Mutation trials on a minibinder against a DUF4440 domain-containing protein

Target, a DUF4440 domain-containing protein from Bacteroidota: MKYFFVLILLGSLTANAQKEEENVKTPIQALFDGMRKADTALMRSSFAPNAQLQTIAKNKEGQMIVRSENIEEFIVSVAKAKEGALDERIKYDAIKIDADLASVWTPYQFYYNSAFSHCGVNSFQLVRLNGQWKIQYIIDTRRKQGCEGQ

Starting binder: QDELDSEEFAEIVEDFIEFARENIDDEEDLEEAIAQARQIEADGGDLGDLQAYFYMMFPDLADEFKEFLKKFQ

Co-folded model of the target and the binder:
Amino acid sequence: MKYFFVLILLGSLTANAQKEEENVKTPIQALFDGMRKADTALMRSSFAPNAQLQTIAKNKEGQMIVRSENIEEFIVSVAKAKEGALDERIKYDAIKIDADLASVWTPYQFYYNSAFSHCGVNSFQLVRLNGQWKIQYIIDTRRKQGCEGQ
Amino acid sequence: QDELDSEEFAEIVEDFIEFARENIDDEEDLEEAIAQARQIEADGGDLGDLQAYFYMMFPDLADEFKEFLKKFQ
């Protein structure tokens, strides 16, 4: 009796945590599915208000910098591609959740018109707003060397 | 109309190649960008396809590319 109740409680906590991890994935999947479909409404639905997209890059002087992208300009620009042209394939390496905050680490490989282009990692911060997870922040890296399976 | 758009895009691609030579420092990235712009042209693509490609591939040059795009407004 005692051990049976403990096992049920542990199973319920694990199932709830897995369910919340799937909920955190929803806006991330919406972003990349939206990019594949050239679907601006789907991509826009993935972001929180005042969300920020950044990339780590080198400038012309060879200095490492962080560049910010305007979310609406990004959405409109990438949606100009033909459907299926933009294909970012991710893994969920880590998902950490504390209340209404989630951090997600997604290694990725990007394919343009079905050809391998580059890889890197997306670092996501998500917030739960009105019961729904939204992307508040993305910063990424990118490289053409040392990509898994390439 | 499609014929005029094709000739206009061919000129845009040549202007883009000049832009790429001026702004993309890595030789392999430059060669790839030129090849992709020509492939977009050969496939019957347009400025939108080129814009989507460039925003995904060279976010570090987004400001420079916005300035380039002003030529075609």

All structures and outcomes here came from a prediction model, and no binding was measured.

Trial 1. Ala52→Tyr was predicted to be strongly deleterious. In the starting design, the first baseline, this small side chain on binder helix 3 rested against the target's Val78 and Ala81. With tyrosine, the model could no longer place the binder reliably. The site probably has room for a methyl group but not an aromatic ring.

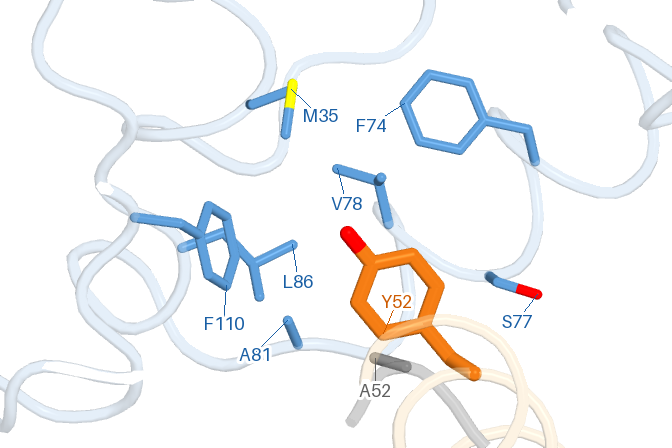
Ala52→Tyr near the target's Val78 and Ala81, with the old side chain in gray, the new one in orange and target residues in blue. In every panel, a dashed line is a polar contact in that particular model; only those that persist from model to model count as bonds in the text.

Trial 2. With Asp49→Ile + Met57→Leu + Glu64→Arg, computed binding went down sharply. On helix 3, Asp49 had held the target's Lys82 through a salt bridge and a backbone hydrogen bond, and Met57 had lain against target Phe110, Ser117 and His118. Binder Glu64 had no lasting partner. Isoleucine cannot replace those polar bonds, a plausible cost, but the variant's placement was too uncertain to show which mutation mattered.

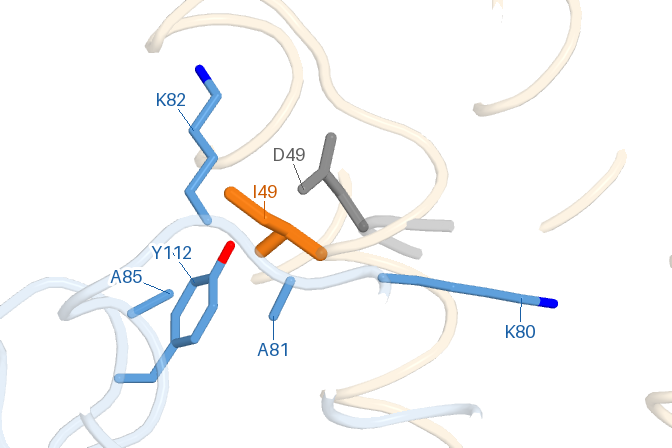
Asp49→Ile beside the target's Lys80, Ala81, Lys82 and Tyr112.

Trial 3. The modelled interaction got stronger with Gln51→Glu + Met57→Glu, both on helix 3. Glu51 kept the hydrogen bond to target Ser77 and added a salt bridge to target Lys80. Glu57 traded methionine's packing for hydrogen bonds to the target's Ser117 and His118, and took over a salt bridge to target Lys144 from binder Asp29. Elsewhere, binder Ile40 met target Tyr112, and binder Asp46 paired with target Lys82. Carboxylates appear to suit these lysine-bearing patches, though neither mutation was tested alone. This variant became the baseline.

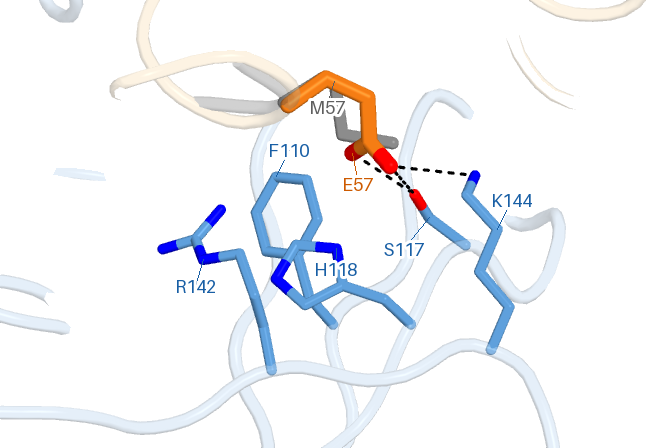
Met57→Glu among the target's Phe110, Ser117, His118, Arg142 and Lys144.

Trial 4. Gly48→Glu was predicted to destabilize the complex severely. This helix 3 glycine had only grazed the target's Ser77, Lys80 and Ala81. Glutamate leaned on Lys80, but binder Asp46 lost its salt bridge to target Lys82, binder Asp49 its hydrogen bond to that residue's backbone, and binder Glu51 its hydrogen bond to Ser77. A side chain here seems to keep the helix from seating closely.

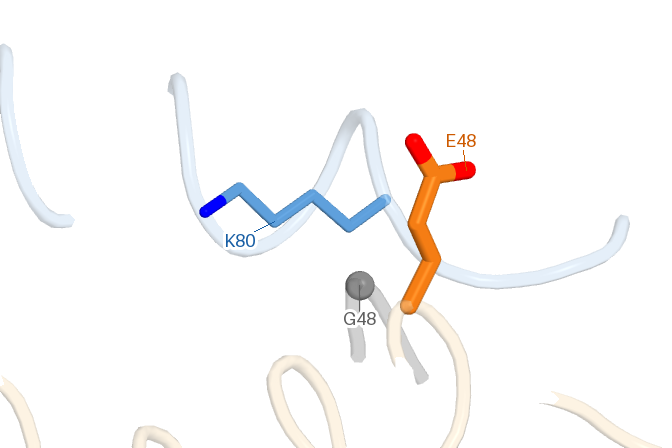
Gly48→Glu next to the target's Lys80.

Trial 5. Tyr53→Pro + Glu57→Asp + Leu61→Met made the modelled interaction much weaker. Pro53 still touched target Tyr112, Asp57 kept the hydrogen bonds to target Ser117 and His118 without the Lys144 salt bridge, and Met61 stayed peripheral. Contacts shifted along helix 3: binder Met56 left target Leu86, and binder Asp49 exchanged its backbone partner from target Lys82 to Tyr112. Proline lacks the amide hydrogen a helix needs, so distortion at position 53 was a likely but unproven cause.

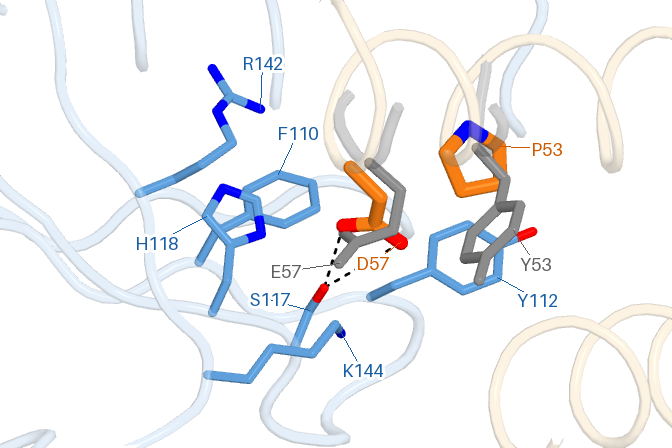
Glu57→Asp and Tyr53→Pro with the target's Phe110, Tyr112, Ser117, His118 and Lys144.

Trial 6. Computed binding fell steeply for Glu32→Asp + Ile40→Arg + Glu64→Lys. On helix 2, Asp32 kept the salt bridge to target Lys144, while Arg40 replaced nonpolar contact with target Tyr112 by a hydrogen bond. Lys64, on helix 4, brought a positive charge close to target Lys60. Binder Asn23 lost its hydrogen bond to that lysine, and binder Asp49 moved from target Lys82 toward Tyr112. Charge repulsion and the disturbed Lys82 contact may both have contributed.

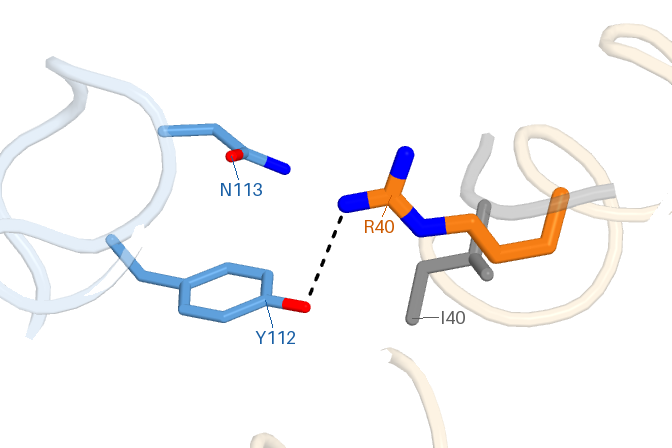
Ile40→Arg beside the target's Tyr112 and Asn113.

Trial 7. Asn23→Lys + Asp29→Thr + Gly48→Asp was predicted to be deleterious. Lys23, on helix 1, gave up asparagine's hydrogen bond to target Lys60, and Thr29 stayed as marginal to target Lys144 as the aspartate had been. Asp48 touched target Lys80, and the salt bridge from binder Asp46 to target Lys82 disappeared. That echoed trial 4, although position 48 was not isolated here.

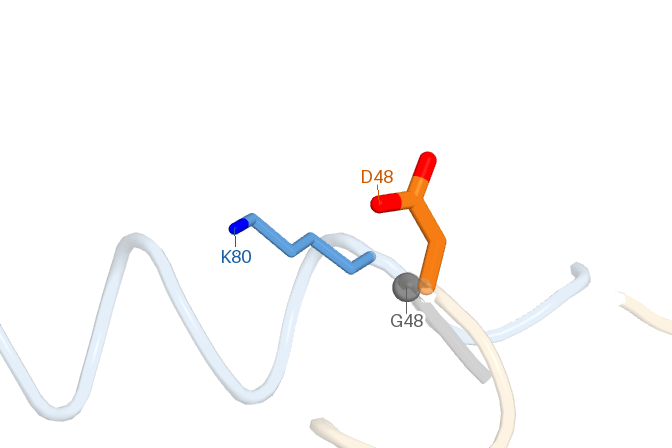
Gly48→Asp next to the target's Lys80.

Trial 8. On its own, Glu32→Asp was predicted to be neutral. The shorter acid still formed a salt bridge with target Lys144, and binder Asp29 regained its own. A flexible lysine can probably accommodate either length. The loss in trial 6 therefore more likely came from Arg40, Lys64 or both. The baseline was unchanged.

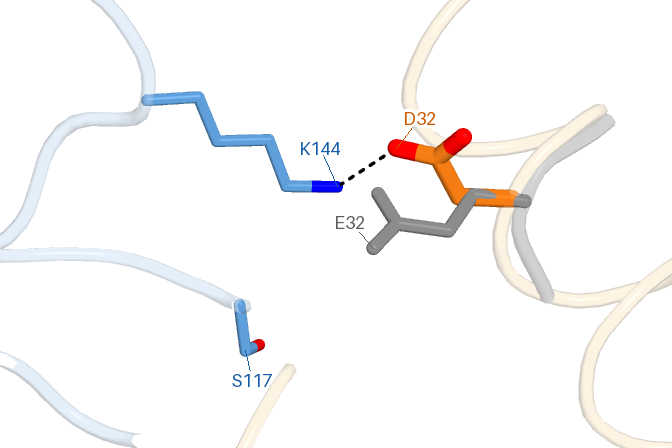
Glu32→Asp with the target's Ser117 and Lys144.

Trial 9. Computed binding stayed about level with Asn23→Phe + Glu57→Gln + Asp60→Glu. Phe23 lay against target Lys60 instead of hydrogen bonding to it, and Glu60, in the loop after helix 3, made firmer contact with target Ala57. Gln57 kept the hydrogen bonds to target Ser117 and His118, while the Lys144 salt bridge passed to binder Asp29. Charge at binder position 57 thus looked dispensable in this combination, which was not kept.

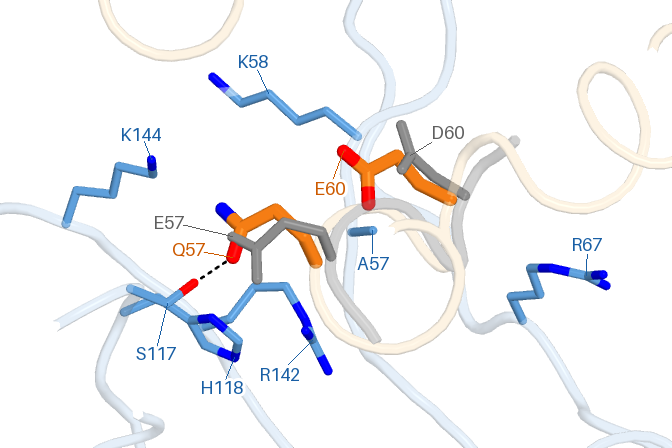
Glu57→Gln and Asp60→Glu with the target's Ala57, Lys58, Ser117, His118 and Lys144.

Trial 10. Tyr53→Phe + Asp60→Asn left the modelled interaction essentially unchanged. Phe53 sat against target Tyr112 as tyrosine had, suggesting that the hydroxyl added little. Asn60 touched target Ala57 and formed a hydrogen bond to the backbone of target Lys58, where aspartate had made only glancing contact. These additions brought no net gain, and the baseline stood.

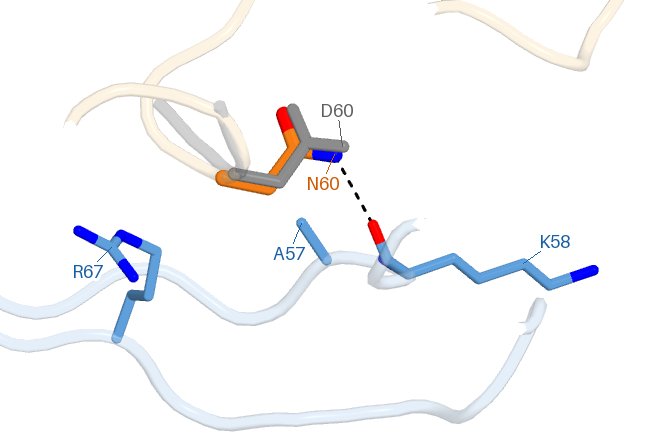
Asp60→Asn near the target's Ala57, Lys58 and Arg67.

Trial 11. A large predicted destabilization of the complex followed Met56→Gln. This helix 3 methionine had filled a hydrophobic pocket formed by the target's Met35, Phe74, Val78, Leu86 and Phe110. Glutamine is similar in length, yet the model found no dependable binding arrangement for the variant. Burying a polar amide among those side chains would probably cost its hydrogen bonds to water with little in return.

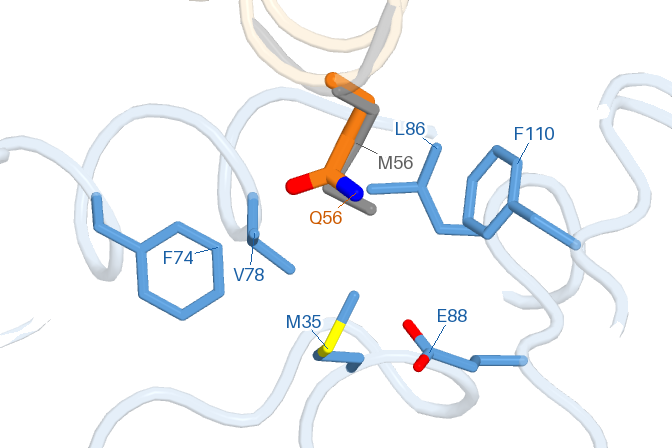
Met56→Gln among the target's Met35, Phe74, Val78, Leu86, Glu88 and Phe110.

Trial 12. Gly48→Tyr + Ala52→Ile was predicted to be highly deleterious. The two small residues had sat one turn apart on helix 3, facing the target stretch from Ser77 to Ala81. With both enlarged, the binder's position became uncertain. Crowding would fit the earlier results at each site, though their shares could not be separated.

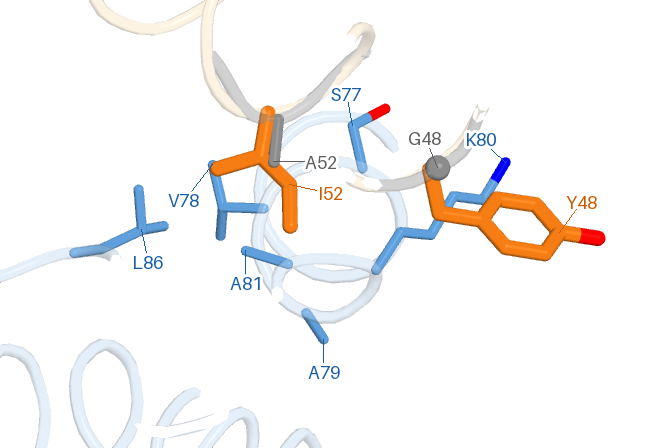
Gly48→Tyr and Ala52→Ile, laid onto the baseline's pose, with the target's Ser77, Val78, Lys80 and Ala81.

Trial 13. Gly48→Asn lowered computed binding. Asparagine touched target Lys80, while binder Asp46 lost its salt bridge to target Lys82, and binder Asp49 lost both its packing and its backbone hydrogen bond there. New contacts, from binder Asp25 to target Lys60 and from binder Glu57 to target Phe110, did not compensate. Because asparagine is uncharged, the trouble at position 48 appeared to be mainly one of space.

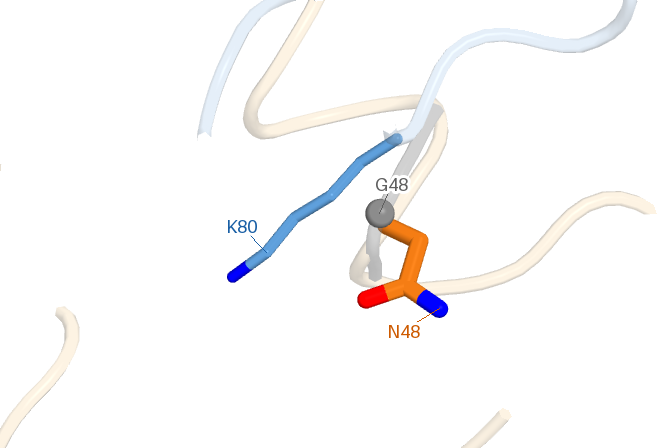
Gly48→Asn next to the target's Lys80.

Trial 14. The pair Asp25→Gln + Glu57→Asp was predicted to be neutral and was not adopted. In the loop after helix 1, Gln25 only skimmed target Lys60, as aspartate had. Asp57 retained the hydrogen bonds to target Ser117 and His118 and, this time, the Lys144 salt bridge. This tolerance of the shorter acid strengthened the suspicion of Pro53 in trial 5.

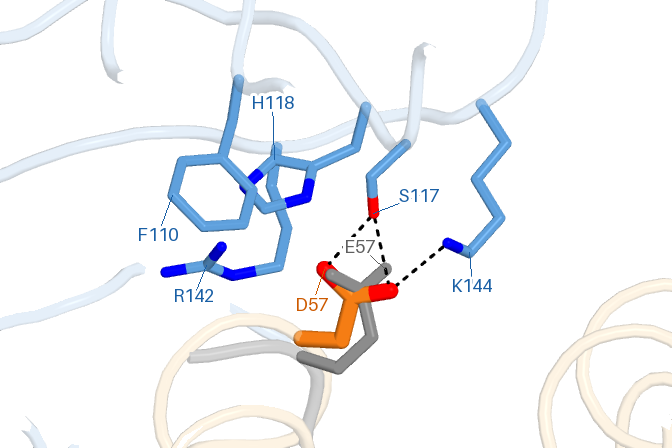
Glu57→Asp among the target's Phe110, Ser117, His118, Arg142 and Lys144.

Trial 15. The modelled interaction became far weaker with Glu28→Leu + Asp49→Asn + Ala52→His. Glu28, on helix 2, had been only loosely near target Gln145. Asn49 removed the charge that had paired with target Lys82, and His52 put a ring where alanine had fitted against target Val78 and Ala81. Either helix 3 mutation could explain the result, but no trustworthy complex emerged to tell them apart.

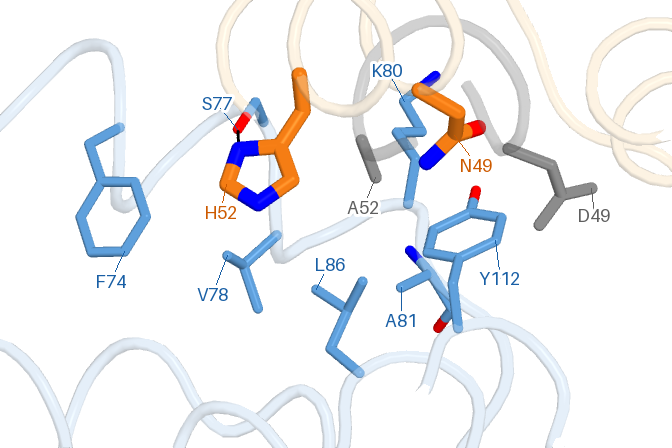
Ala52→His and Asp49→Asn with the target's Val78, Lys80, Ala81 and Tyr112.

Trial 16. Gly48→Gln + Glu51→His + Lys66→Arg was predicted to destabilize the complex. Arg66, on helix 4, preserved lysine's salt bridge to target Glu73. His51 kept the hydrogen bond to target Ser77 but not the salt bridge to target Lys80. Gln48 lay against Lys80, and once more binder Asp46 lost its salt bridge to target Lys82 and binder Asp49 its backbone hydrogen bond. Both helix 3 mutations were plausible contributors.

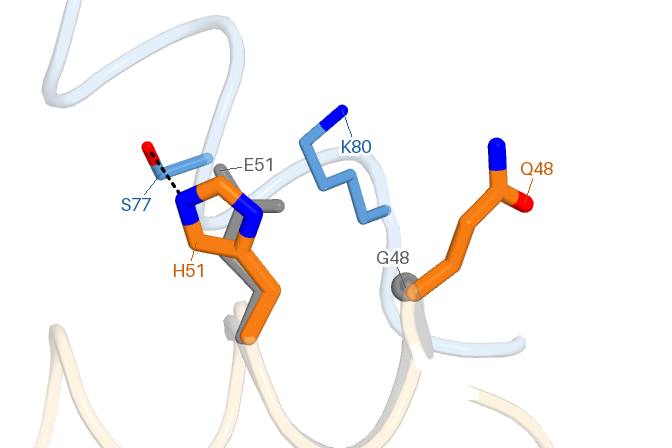
Glu51→His and Gly48→Gln beside the target's Ser77 and Lys80.

Trial 17. Computed binding went up with Ala62→Leu. Alanine, on helix 4, had hardly reached target Arg67, whereas leucine extended to Glu69 on a target strand. Even a charged residue offers nonpolar carbons along its side chain, and leucine probably gained by covering them. No other contact changed appreciably. The mutation was carried into the new baseline.

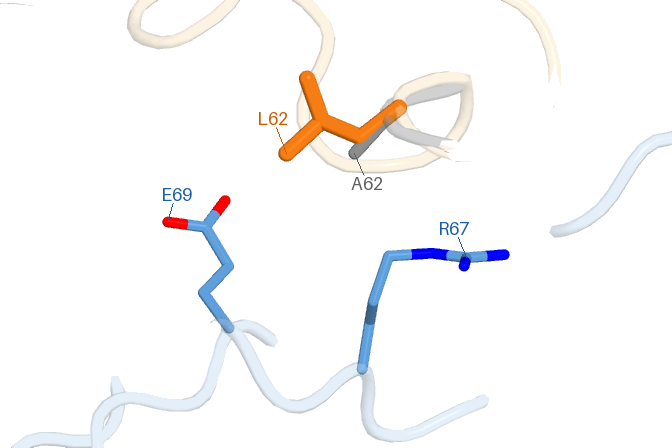
Ala62→Leu near the target's Arg67 and Glu69.

Trial 18. Asp25→Ser + Glu32→Asp + Asp60→Gln was predicted to be beneficial. Ser25 formed a hydrogen bond to the backbone of target Asn59, and Asp32 added packing to its salt bridge with target Lys144. Gln60 bonded to the backbone of target Lys58 and lay against target Ala57 and Ile65. Binder Glu28 also engaged target Lys144 and Gln145, and binder Tyr55 gained a hydrogen bond to target Glu73. Asp32 had been neutral alone, and Asn60 had made the same backbone bond without a net gain, so Ser25 or glutamine's longer reach may have mattered more. All three mutations entered the baseline.

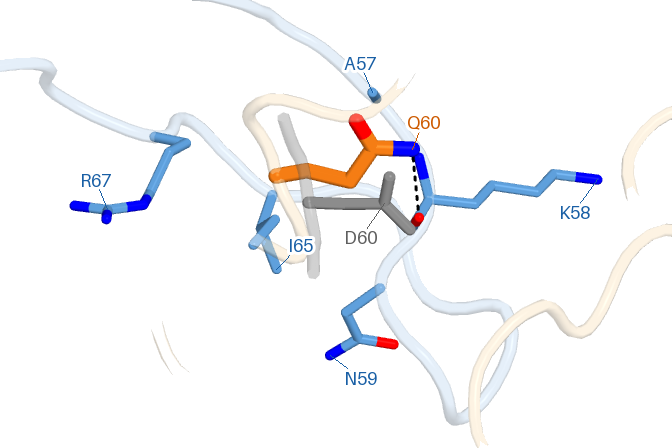
Asp60→Gln among the target's Ala57, Lys58, Asn59, Ile65 and Arg67.

Trial 19. With Asp32→His + Pro59→Ile, the modelled interaction got weaker. His32 lost the salt bridge to target Lys144 and scarcely contacted it. Ile59, in the loop after helix 3, kept proline's contacts with target Thr55 and Glu69 and gained a backbone hydrogen bond to target Arg67, but lost touch with target Arg142. The recent contacts of binder Ser25 and Glu28 also vanished. Either the missing acid or a more flexible loop could have been responsible.

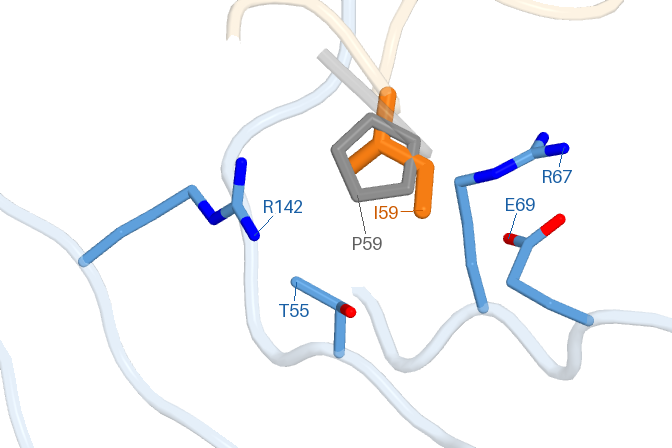
Pro59→Ile with the target's Thr55, Arg67, Glu69 and Arg142.

The best design was the baseline from trial 18, carrying Asp25→Ser + Glu32→Asp + Gln51→Glu + Met57→Glu + Asp60→Gln + Ala62→Leu. Its interface was modelled with confidence, and its computed binding was far above that of the start.

Final binder: QDELDSEEFAEIVEDFIEFARENISDEEDLEDAIAQARQIEADGGDLGDLEAYFYMEFPQLLDEFKEFLKKFQ

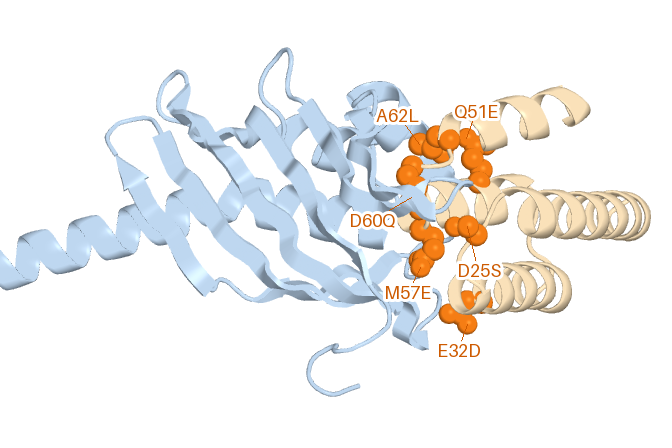
The whole final complex, with the target in pale blue, the binder in pale orange and the side chains that differ from the start as orange spheres.

For this target, the predictions favor a closely seated helix 3, with hydrophobic Met56 in the pocket lined by the target's Met35, Phe74, Val78, Leu86 and Phe110. Binder positions 48 and 52 did best as glycine and alanine, and every variant that enlarged either one fared worse. At binder position 53, tyrosine or phenylalanine suited target Tyr112.

Around that core, the predictions favor acids facing the target's lysines: binder Asp46 and Asp49 at Lys82, Glu51 at Lys80, and aspartate or glutamate at position 32 near Lys144. Binder position 57 accepted glutamate, aspartate or glutamine, each hydrogen bonding to target Ser117 and His118. At the edge, they favor binder Leu62 against target Glu69 and, as part of a combination, binder Ser25 and Gln60 bonding to the backbone of target Asn59 and Lys58.

The clearest things to avoid in the binder, by these predictions, are bulk at position 48 or 52 and a polar residue at 56. Combined mutations also argue, less directly, against proline within helix 3, positive charge near target Lys60, and removing the acids at binder positions 32 and 49.